# Substitutions in a nanobody against a Geodermatophilaceae endonuclease domain-containing protein

Our target is an endonuclease domain-containing protein from Geodermatophilaceae.

Target sequence: MRLLLHRSDLPTPTAQHRVLDARGRFVAIVDFAWPERRIALEYDGRWHGEPGQFAKDRARLNRLTAAGWRVLFVTAEDMRDPALLLRRIAAALAW

Starting nanobody, numbered sequentially along the chain: QVKLEESGGGLVQAGGSLRLSCAASGRTSSILLMGWFRQTPGKERELVAAILLFFDLTHYADSVKGRFTISRDNAKSTVYLQMNSLKPEDTAVYYCAAGTLDESGLYWGPGTQVTVSS

Folding the sequences together gives this model.
Amino acid sequence: MRLLLHRSDLPTPTAQHRVLDARGRFVAIVDFAWPERRIALEYDGRWHGEPGQFAKDRARLNRLTAAGWRVLFVTAEDMRDPALLLRRIAAALAW
Amino acid sequence: QVKLEESGGGLVQAGGSLRLSCAASGRTSSILLMGWFRQTPGKERELVAAILLFFDLTHYADSVKGRFTISRDNAKSTVYLQMNSLKPEDTAVYYCAAGTLDESGLYWGPGTQVTVSS
Repeated sequence: MRLLLHRSDLPTPTAQHRVLDARGRFVAIVDFAWPERRIALEYDGRWHGEPGQFAKDRARLNRLTAAGWRVLFVTAEDMRDPALLLRRIAAALAW
Repeated sequence: QVKLEESGGGLVQAGGSLRLSCAASGRTSSILLMGWFRQTPGKERELVAAILLFFDLTHYADSVKGRFTISRDNAKSTVYLQMNSLKPEDTAVYYCAAGTLDESGLYWGPGTQVTVSS
């Protein structure tokens, strides 16, 4: 019996998850998270066009990375190939 | 495994509306994404609309934007496609699809025929 096709034990992601650093201090709130894997999933449809927003987004990402988190961004373009998007998410979670 | 079953297809006049439903059963807690594809004879299946369930993030093919709406119920095991302002070009077999993280690819329903008469 191949168990790879039955990974139904993967946790449901947590919405609006508060990320804490190793000392328990607040880092950021992320759209969705698998905290056991320190993986966040975020929709990247908001950063274009706003002055100064890129710098804020970069600083936030740096704080998340420093806290040991990996952030995956989903764009509208990614949704054009849903199977590929799912494979990218699955690969990140297997890590 | 996940099993999908579409309903709501049929014959409708141009300008009319239909609502397709797709019920998922089996290991539905593993479903991250659901969507609708359509296929006409001699062509490949094309994406119509998709929803990434946990974000409620939706995507539409350009040809249906503003006319079709994908949605889901609160139980997350059923999705809908509301099709308004239907055109003869929308005539196709519509397939529900579901994606999981187990990398088995997309699960597919048997399809439901939508026919739009002029």

Every structure and every effect on binding we discuss is a computed prediction, and none is a measurement.

1. Carrying F54->L + G99->V + L101->H, the binder is predicted to attach far less firmly. In our reference, the starting design, F54 in CDR2 rests against the target's T12, P13 and F32. In CDR3, L101 meets the target's L10, I89 and A90, while G99 grazes L86. The variant cannot be placed reliably, so we have no new contacts to read. A polar histidine may suit that greasy patch poorly, but the substitutions cannot be separated.

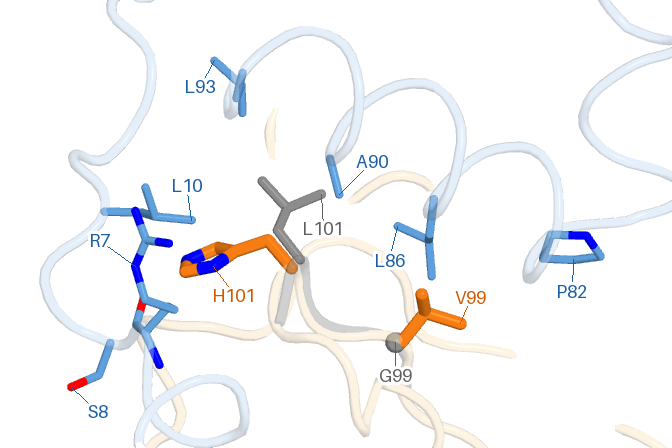
L101->H and G99->V laid onto the earlier pose near target L10, L86 and A90, with old side chains gray, new ones orange and target residues blue. Each close-up shows one of several predicted models, with close polar atoms joined by dashes; the text counts only contacts that most of the models share.

2. Next is A50->L + L52->F + H59->R, all in CDR2, and the binder is expected to bind about as readily as before. L50 presses more fully against the target's M79 and P82, and F52 adds L41 and L85 to its neighbours V74 and M79. The binder's D102 also reaches target R7. However, R59 puts positive charge beside the target's R80, and binder L33 loses M79. Gains and costs may cancel, and we keep the reference.

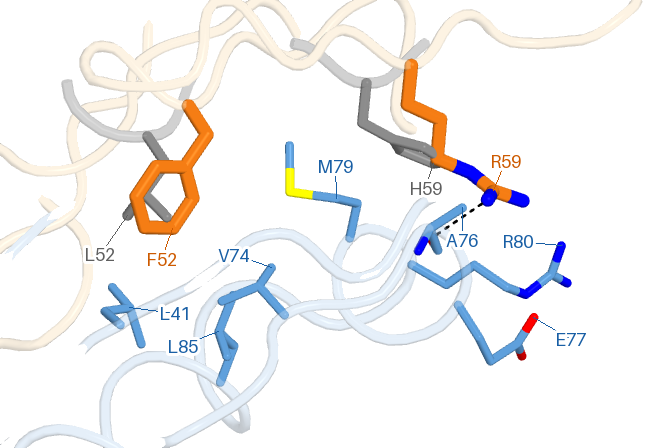
L52->F and H59->R among target L41, V74, M79, R80 and L85.

3. With A50->T + S104->A, the modelled binder appears to bind about as tightly. Threonine, like alanine, only brushes the target's M79 and P82, and position 104 in CDR3 makes no lasting contact either way. Binder L33 again loses M79, at no evident cost. The reference stands.

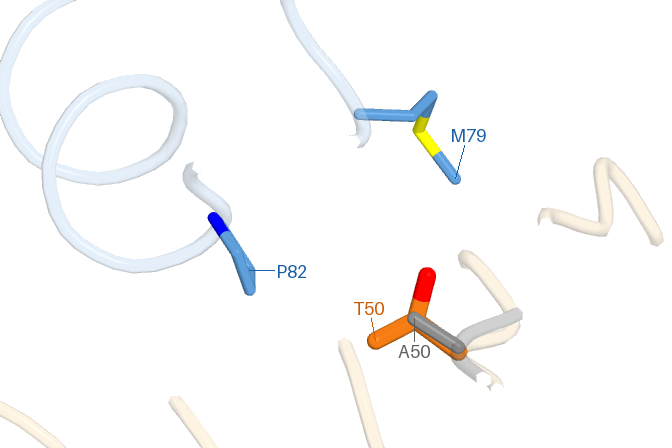
A50->T beside target M79 and P82.

4. Given R27->E + F55->M, the model would expect improved binding. In CDR1, R27 lies against the target's S8, whereas E27 has no steady partner. In CDR2, M55 keeps the target's F32, L41 and E42 and trades D31 for Y43, so a flexible methionine may fit this surface better than a rigid ring. Binder L106 also gains A83, while L33 loses M79. We cannot credit either substitution alone, and both enter the new reference.

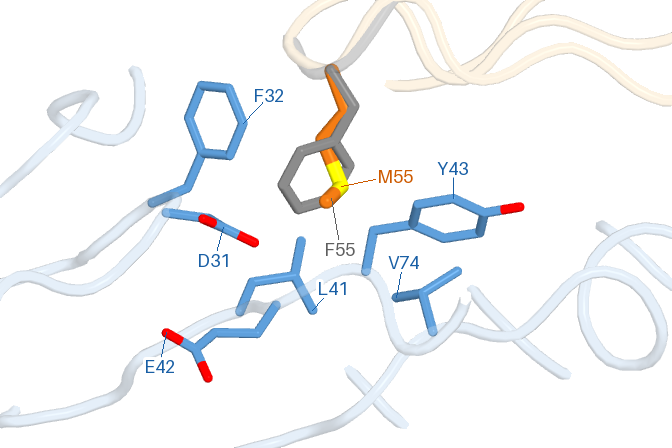
F55->M among target D31, F32, L41, E42 and Y43.

5. In silico, F54->H + G99->S + L101->F should sharply lower affinity. The reference has F54 against the target's P13 and F32, G99 just reaching L86, and L101 against I89 and A90. No dependable complex emerges for the variant. Added polarity at 54 and 99, or added bulk at 101, could each disturb these nonpolar contacts.

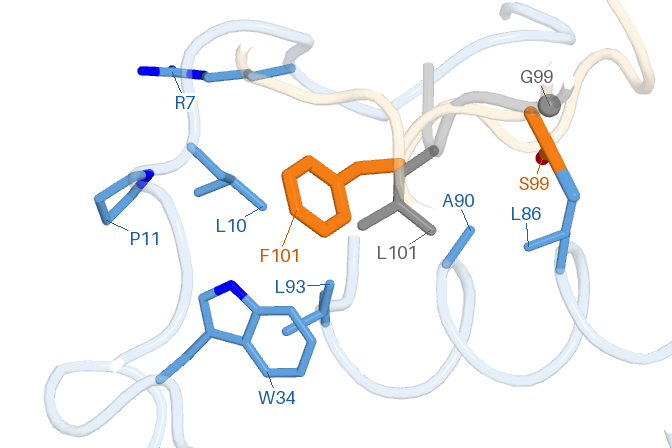
L101->F and G99->S near target L10, L86, A90 and L93.

6. Following G105->S + L106->P, this binder is predicted to bind much more weakly, and its position is uncertain. In the reference, G105 has no steady contact and L106 leans on the target's A83. Losing glycine's freedom and adding proline's constraint may distort the end of CDR3.

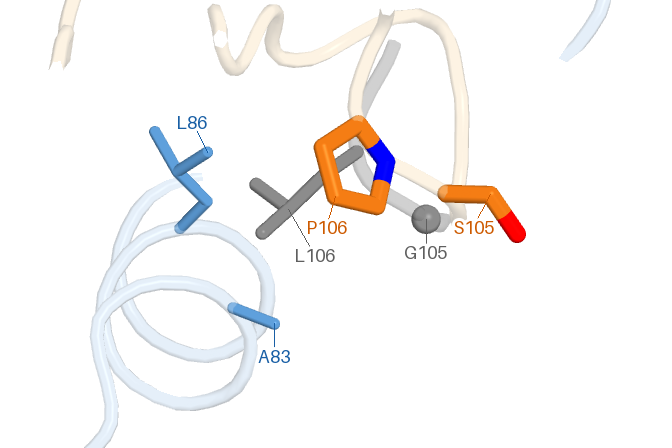
L106->P and G105->S near target A83 and L86.

7. Carrying G99->A + L106->P, the binder is expected to attach far less firmly. Alanine adds just a methyl group near the target's L86, while proline replaces the leucine touching A83. Again there is no trustworthy placement. Proline is shared with the previous variant and becomes our suspect, though it is never tested alone.

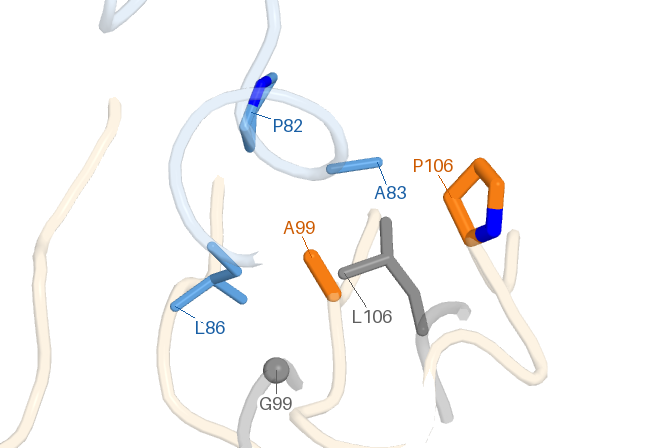
G99->A and L106->P near target P82, A83 and L86.

8. Now take F54->N + G99->V, and the binder is predicted to bind far less readily, with no settled orientation. Asparagine removes the ring that covers the target's P13 and F32, and valine puts a branched side chain near L86. Either lost nonpolar contact or crowding could be responsible.

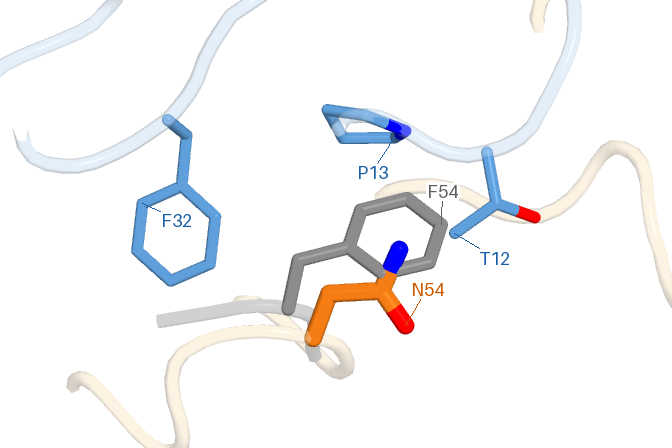
F54->N laid onto the earlier pose beside target T12, P13 and F32.

9. With S30->Y + L33->N + L57->R, the modelled binder appears to bind much less tightly. In the reference, S30 has no steady partner, L33 in CDR1 touches the target's P82 and L86, and L57 in CDR2 touches Y43 and M79. The variant gives us no reliable contacts, but burying an amide and a charge in place of leucines would plausibly be costly.

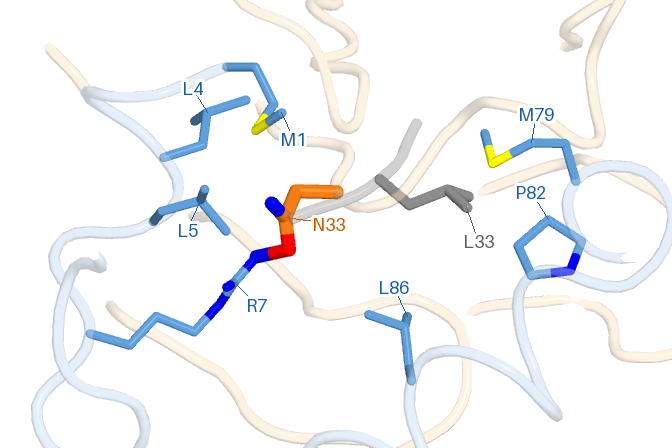
L33->N with target M79, P82 and L86.

10. Given S30->N + L33->V + G99->A, the model would expect improved binding. N30 now touches the target's S8 and forms a hydrogen bond with it. V33 retains P82 and L86, and A99 settles against P82, where glycine only skimmed L86. The binder shifts as well: its L32 and F54 gain the target's L10, F54 leaves P13 and F32, and framework L47 moves from P82 to M79. Trimming one side chain while enlarging another may permit a better fit against the target's helix. Alanine at 99 is evidently acceptable here, which strengthens our suspicion of proline in variant 7. All three substitutions enter the new reference.

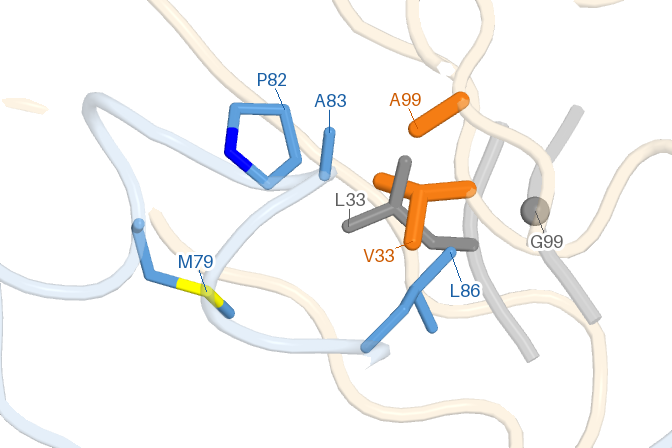
L33->V and G99->A against target M79, P82, A83 and L86.

11. In silico, L52->Y + F54->E + L101->F should greatly lower affinity. In the shifted reference, L52 meets the target's M79, and L101 meets L10, L86 and R87. F54 lies against L10 and L86 and makes a backbone hydrogen bond to T12. The variant finds no convincing placement. Glutamate between leucines seems unfavorable, though the larger rings at 52 and 101 may contribute.

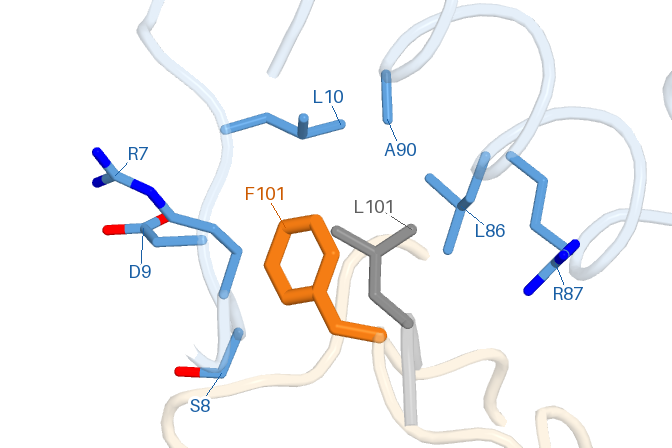
L101->F laid onto the earlier pose near target L10, L86, R87 and A90.

12. Following A99->I + G105->N, this binder is predicted to bind far more weakly and cannot be positioned with confidence. The reference brings A99 against the target's P82 and G105 just within reach of A83. Both are tiny residues close to the helix, so there may be no room for larger ones.

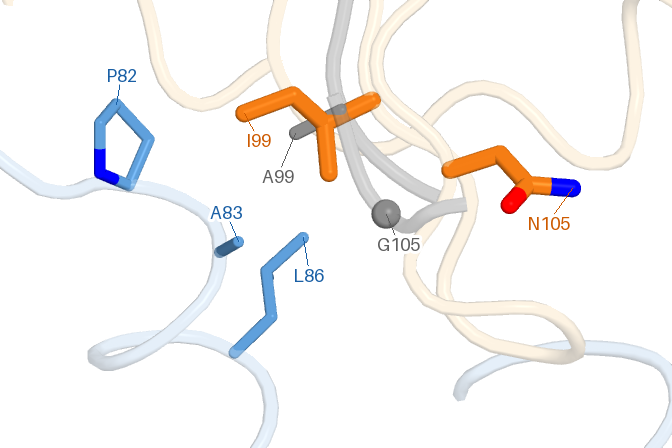
A99->I and G105->N near target P82, A83 and L86.

13. Carrying V33->L + A99->G, the binder is expected to attach less firmly. This undoes part of variant 10. L33 still meets the target's P82 and L86, but G99 gives up P82 and only grazes L86. The binder shifts, with its F54, M55 and H59 gaining the target's F32, Y43 and R80, respectively. Meanwhile L32 loses L10, and N30 loses S8, hydrogen bond included. We infer that V33 and A99, as a pair, help hold the arrangement in which N30 reaches its partner. We keep them.

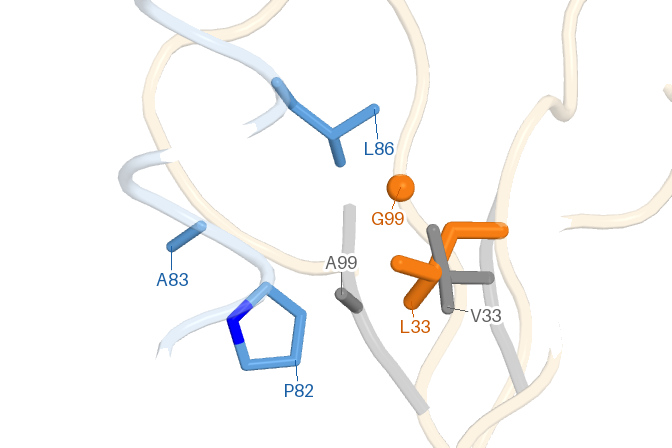
V33->L and A99->G beside target P82, A83 and L86.

14. Now comes L32->I + L57->M + H59->F, and the binder is predicted to bind much less readily. In the reference, L32 touches the target's L10 and L86, and L57 touches F32, Y43 and M79. H59 sits against Y43, A76 and M79, with a hydrogen bond to Y43 that a phenylalanine side chain cannot make. With no reliable complex, we cannot separate that loss from the changes in shape at 32 and 57.

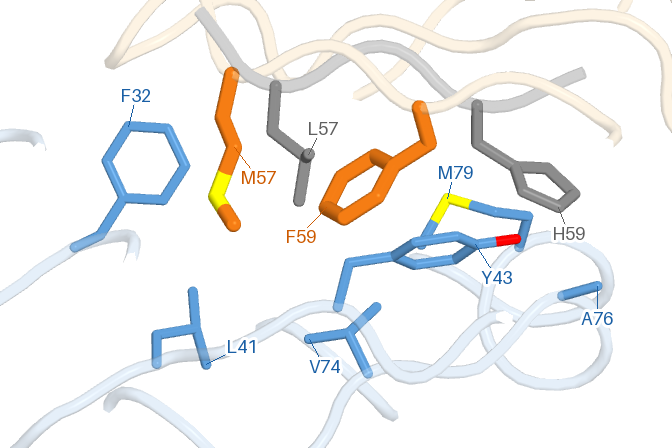
H59->F and L57->M among target F32, Y43, A76 and M79.

15. With L32->V + V33->T + L101->F, the modelled binder appears to bind far less tightly, and its placement is unresolved. All three original side chains touch the target's L86. Shortening one, adding a hydroxyl to another and enlarging the third may break up this nonpolar cluster.

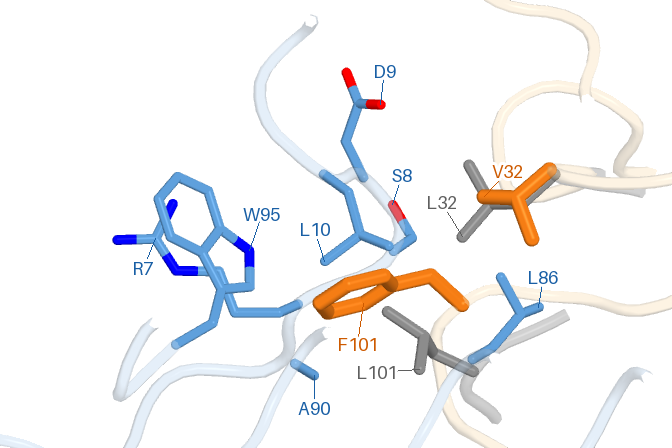
L101->F and L32->V laid onto the earlier pose near target L10, L86 and A90.

16. Given F54->S + M55->I + H59->V, the model would expect greatly diminished binding. Serine removes the ring against the target's L10 and L86. Isoleucine replaces the flexible chain against P13, F32 and L41, and valine has no polar group to offer Y43. No credible complex remains, and any of these CDR2 changes could contribute.

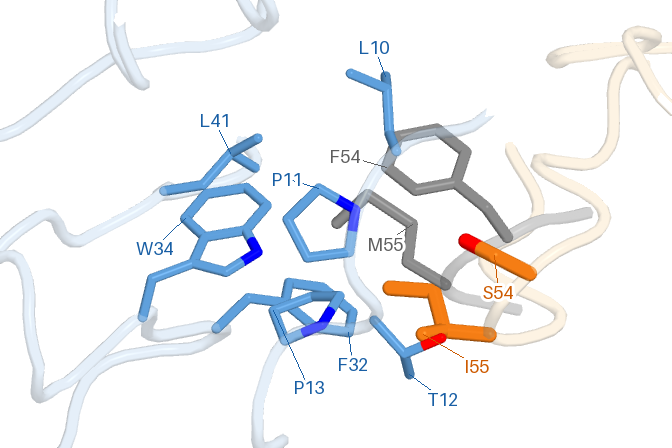
F54->S and M55->I laid onto the earlier pose near target L10, P13, F32 and L41.

17. In silico, N30->S + V33->N should lower affinity steeply. We lose the asparagine that bonds to the target's S8 and put a polar amide where valine meets P82 and L86. The variant cannot be placed reliably. Because earlier references manage with S30, we suspect N33 more, in keeping with variant 9.

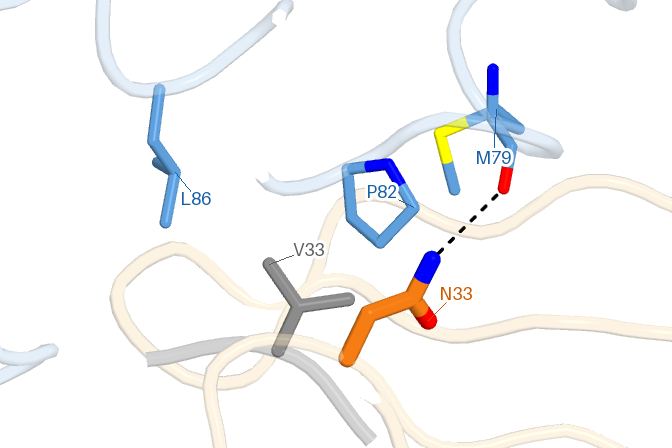
V33->N beside target M79, P82 and L86.

18. Following V33->L + A99->G + L106->A, this binder is predicted to bind much more weakly. L33 keeps the target's P82 and L86, while G99 again leaves P82. Binder F54 trades L86 for I89, and L52 gains L85. Position 106 merely swaps a glancing touch of P82 for one of A83. The drop exceeds that of variant 13, which differs only in keeping L106, so the leucine seems to matter in this setting. Its light contact does not explain why.

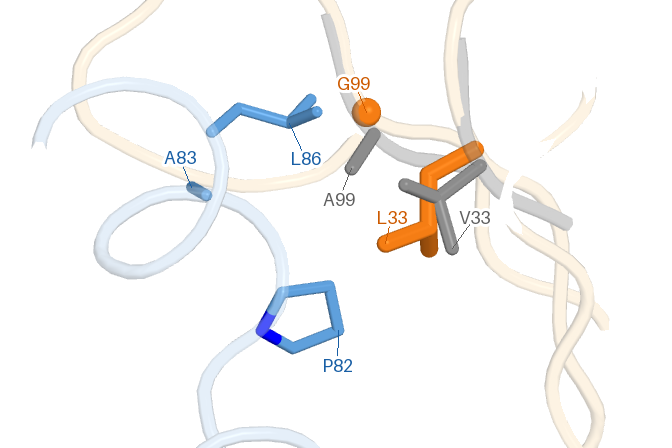
V33->L and A99->G near target P82, A83 and L86.

The best design is therefore variant 10, which differs from the start by R27->E + S30->N + L33->V + F55->M + G99->A. Its predicted binding is far better than the starting design's, although confidence in the interface is only moderate.

Final sequence: QVKLEESGGGLVQAGGSLRLSCAASGETSNILVMGWFRQTPGKERELVAAILLFMDLTHYADSVKGRFTISRDNAKSTVYLQMNSLKPEDTAVYYCAAATLDESGLYWGPGTQVTVSS

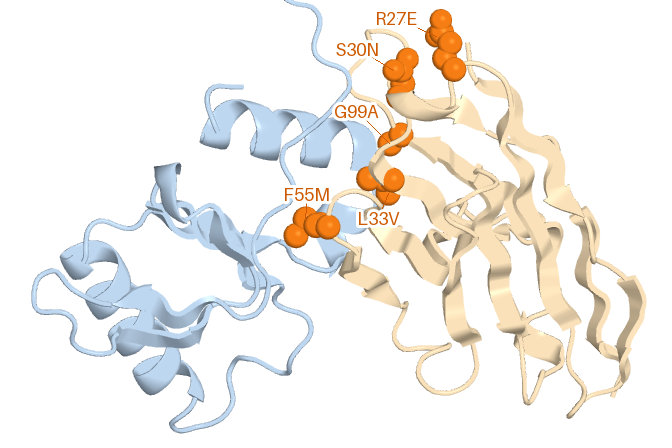
The whole final complex, with the target pale blue, the binder pale orange and the side chains that differ from the start as orange spheres.

So what does this target want? The predictions favor close nonpolar cover of its helical M79, P82 and L86 and its loop residue L10. The binder's L32, F54 and L101 gather around L10 and L86, compact V33 and A99 meet P82, and L47 and L52 cover M79. Toward the target's strands, the favored choices are flexible M55 against F32 and L41, and L57 against F32 and Y43. Polar side chains belong where they have partners: binder N30 with target S8, and binder H59 with target Y43.

The predictions disfavor variants with polar residues at binder position 33, branched residues at 99, replacements for F54, L101 or G105, and proline or alanine at 106. Positions 50 and 104 seem more forgiving, at least in the starting design. Because the substitutions come in groups, these preferences are better supported for combinations than for any single residue.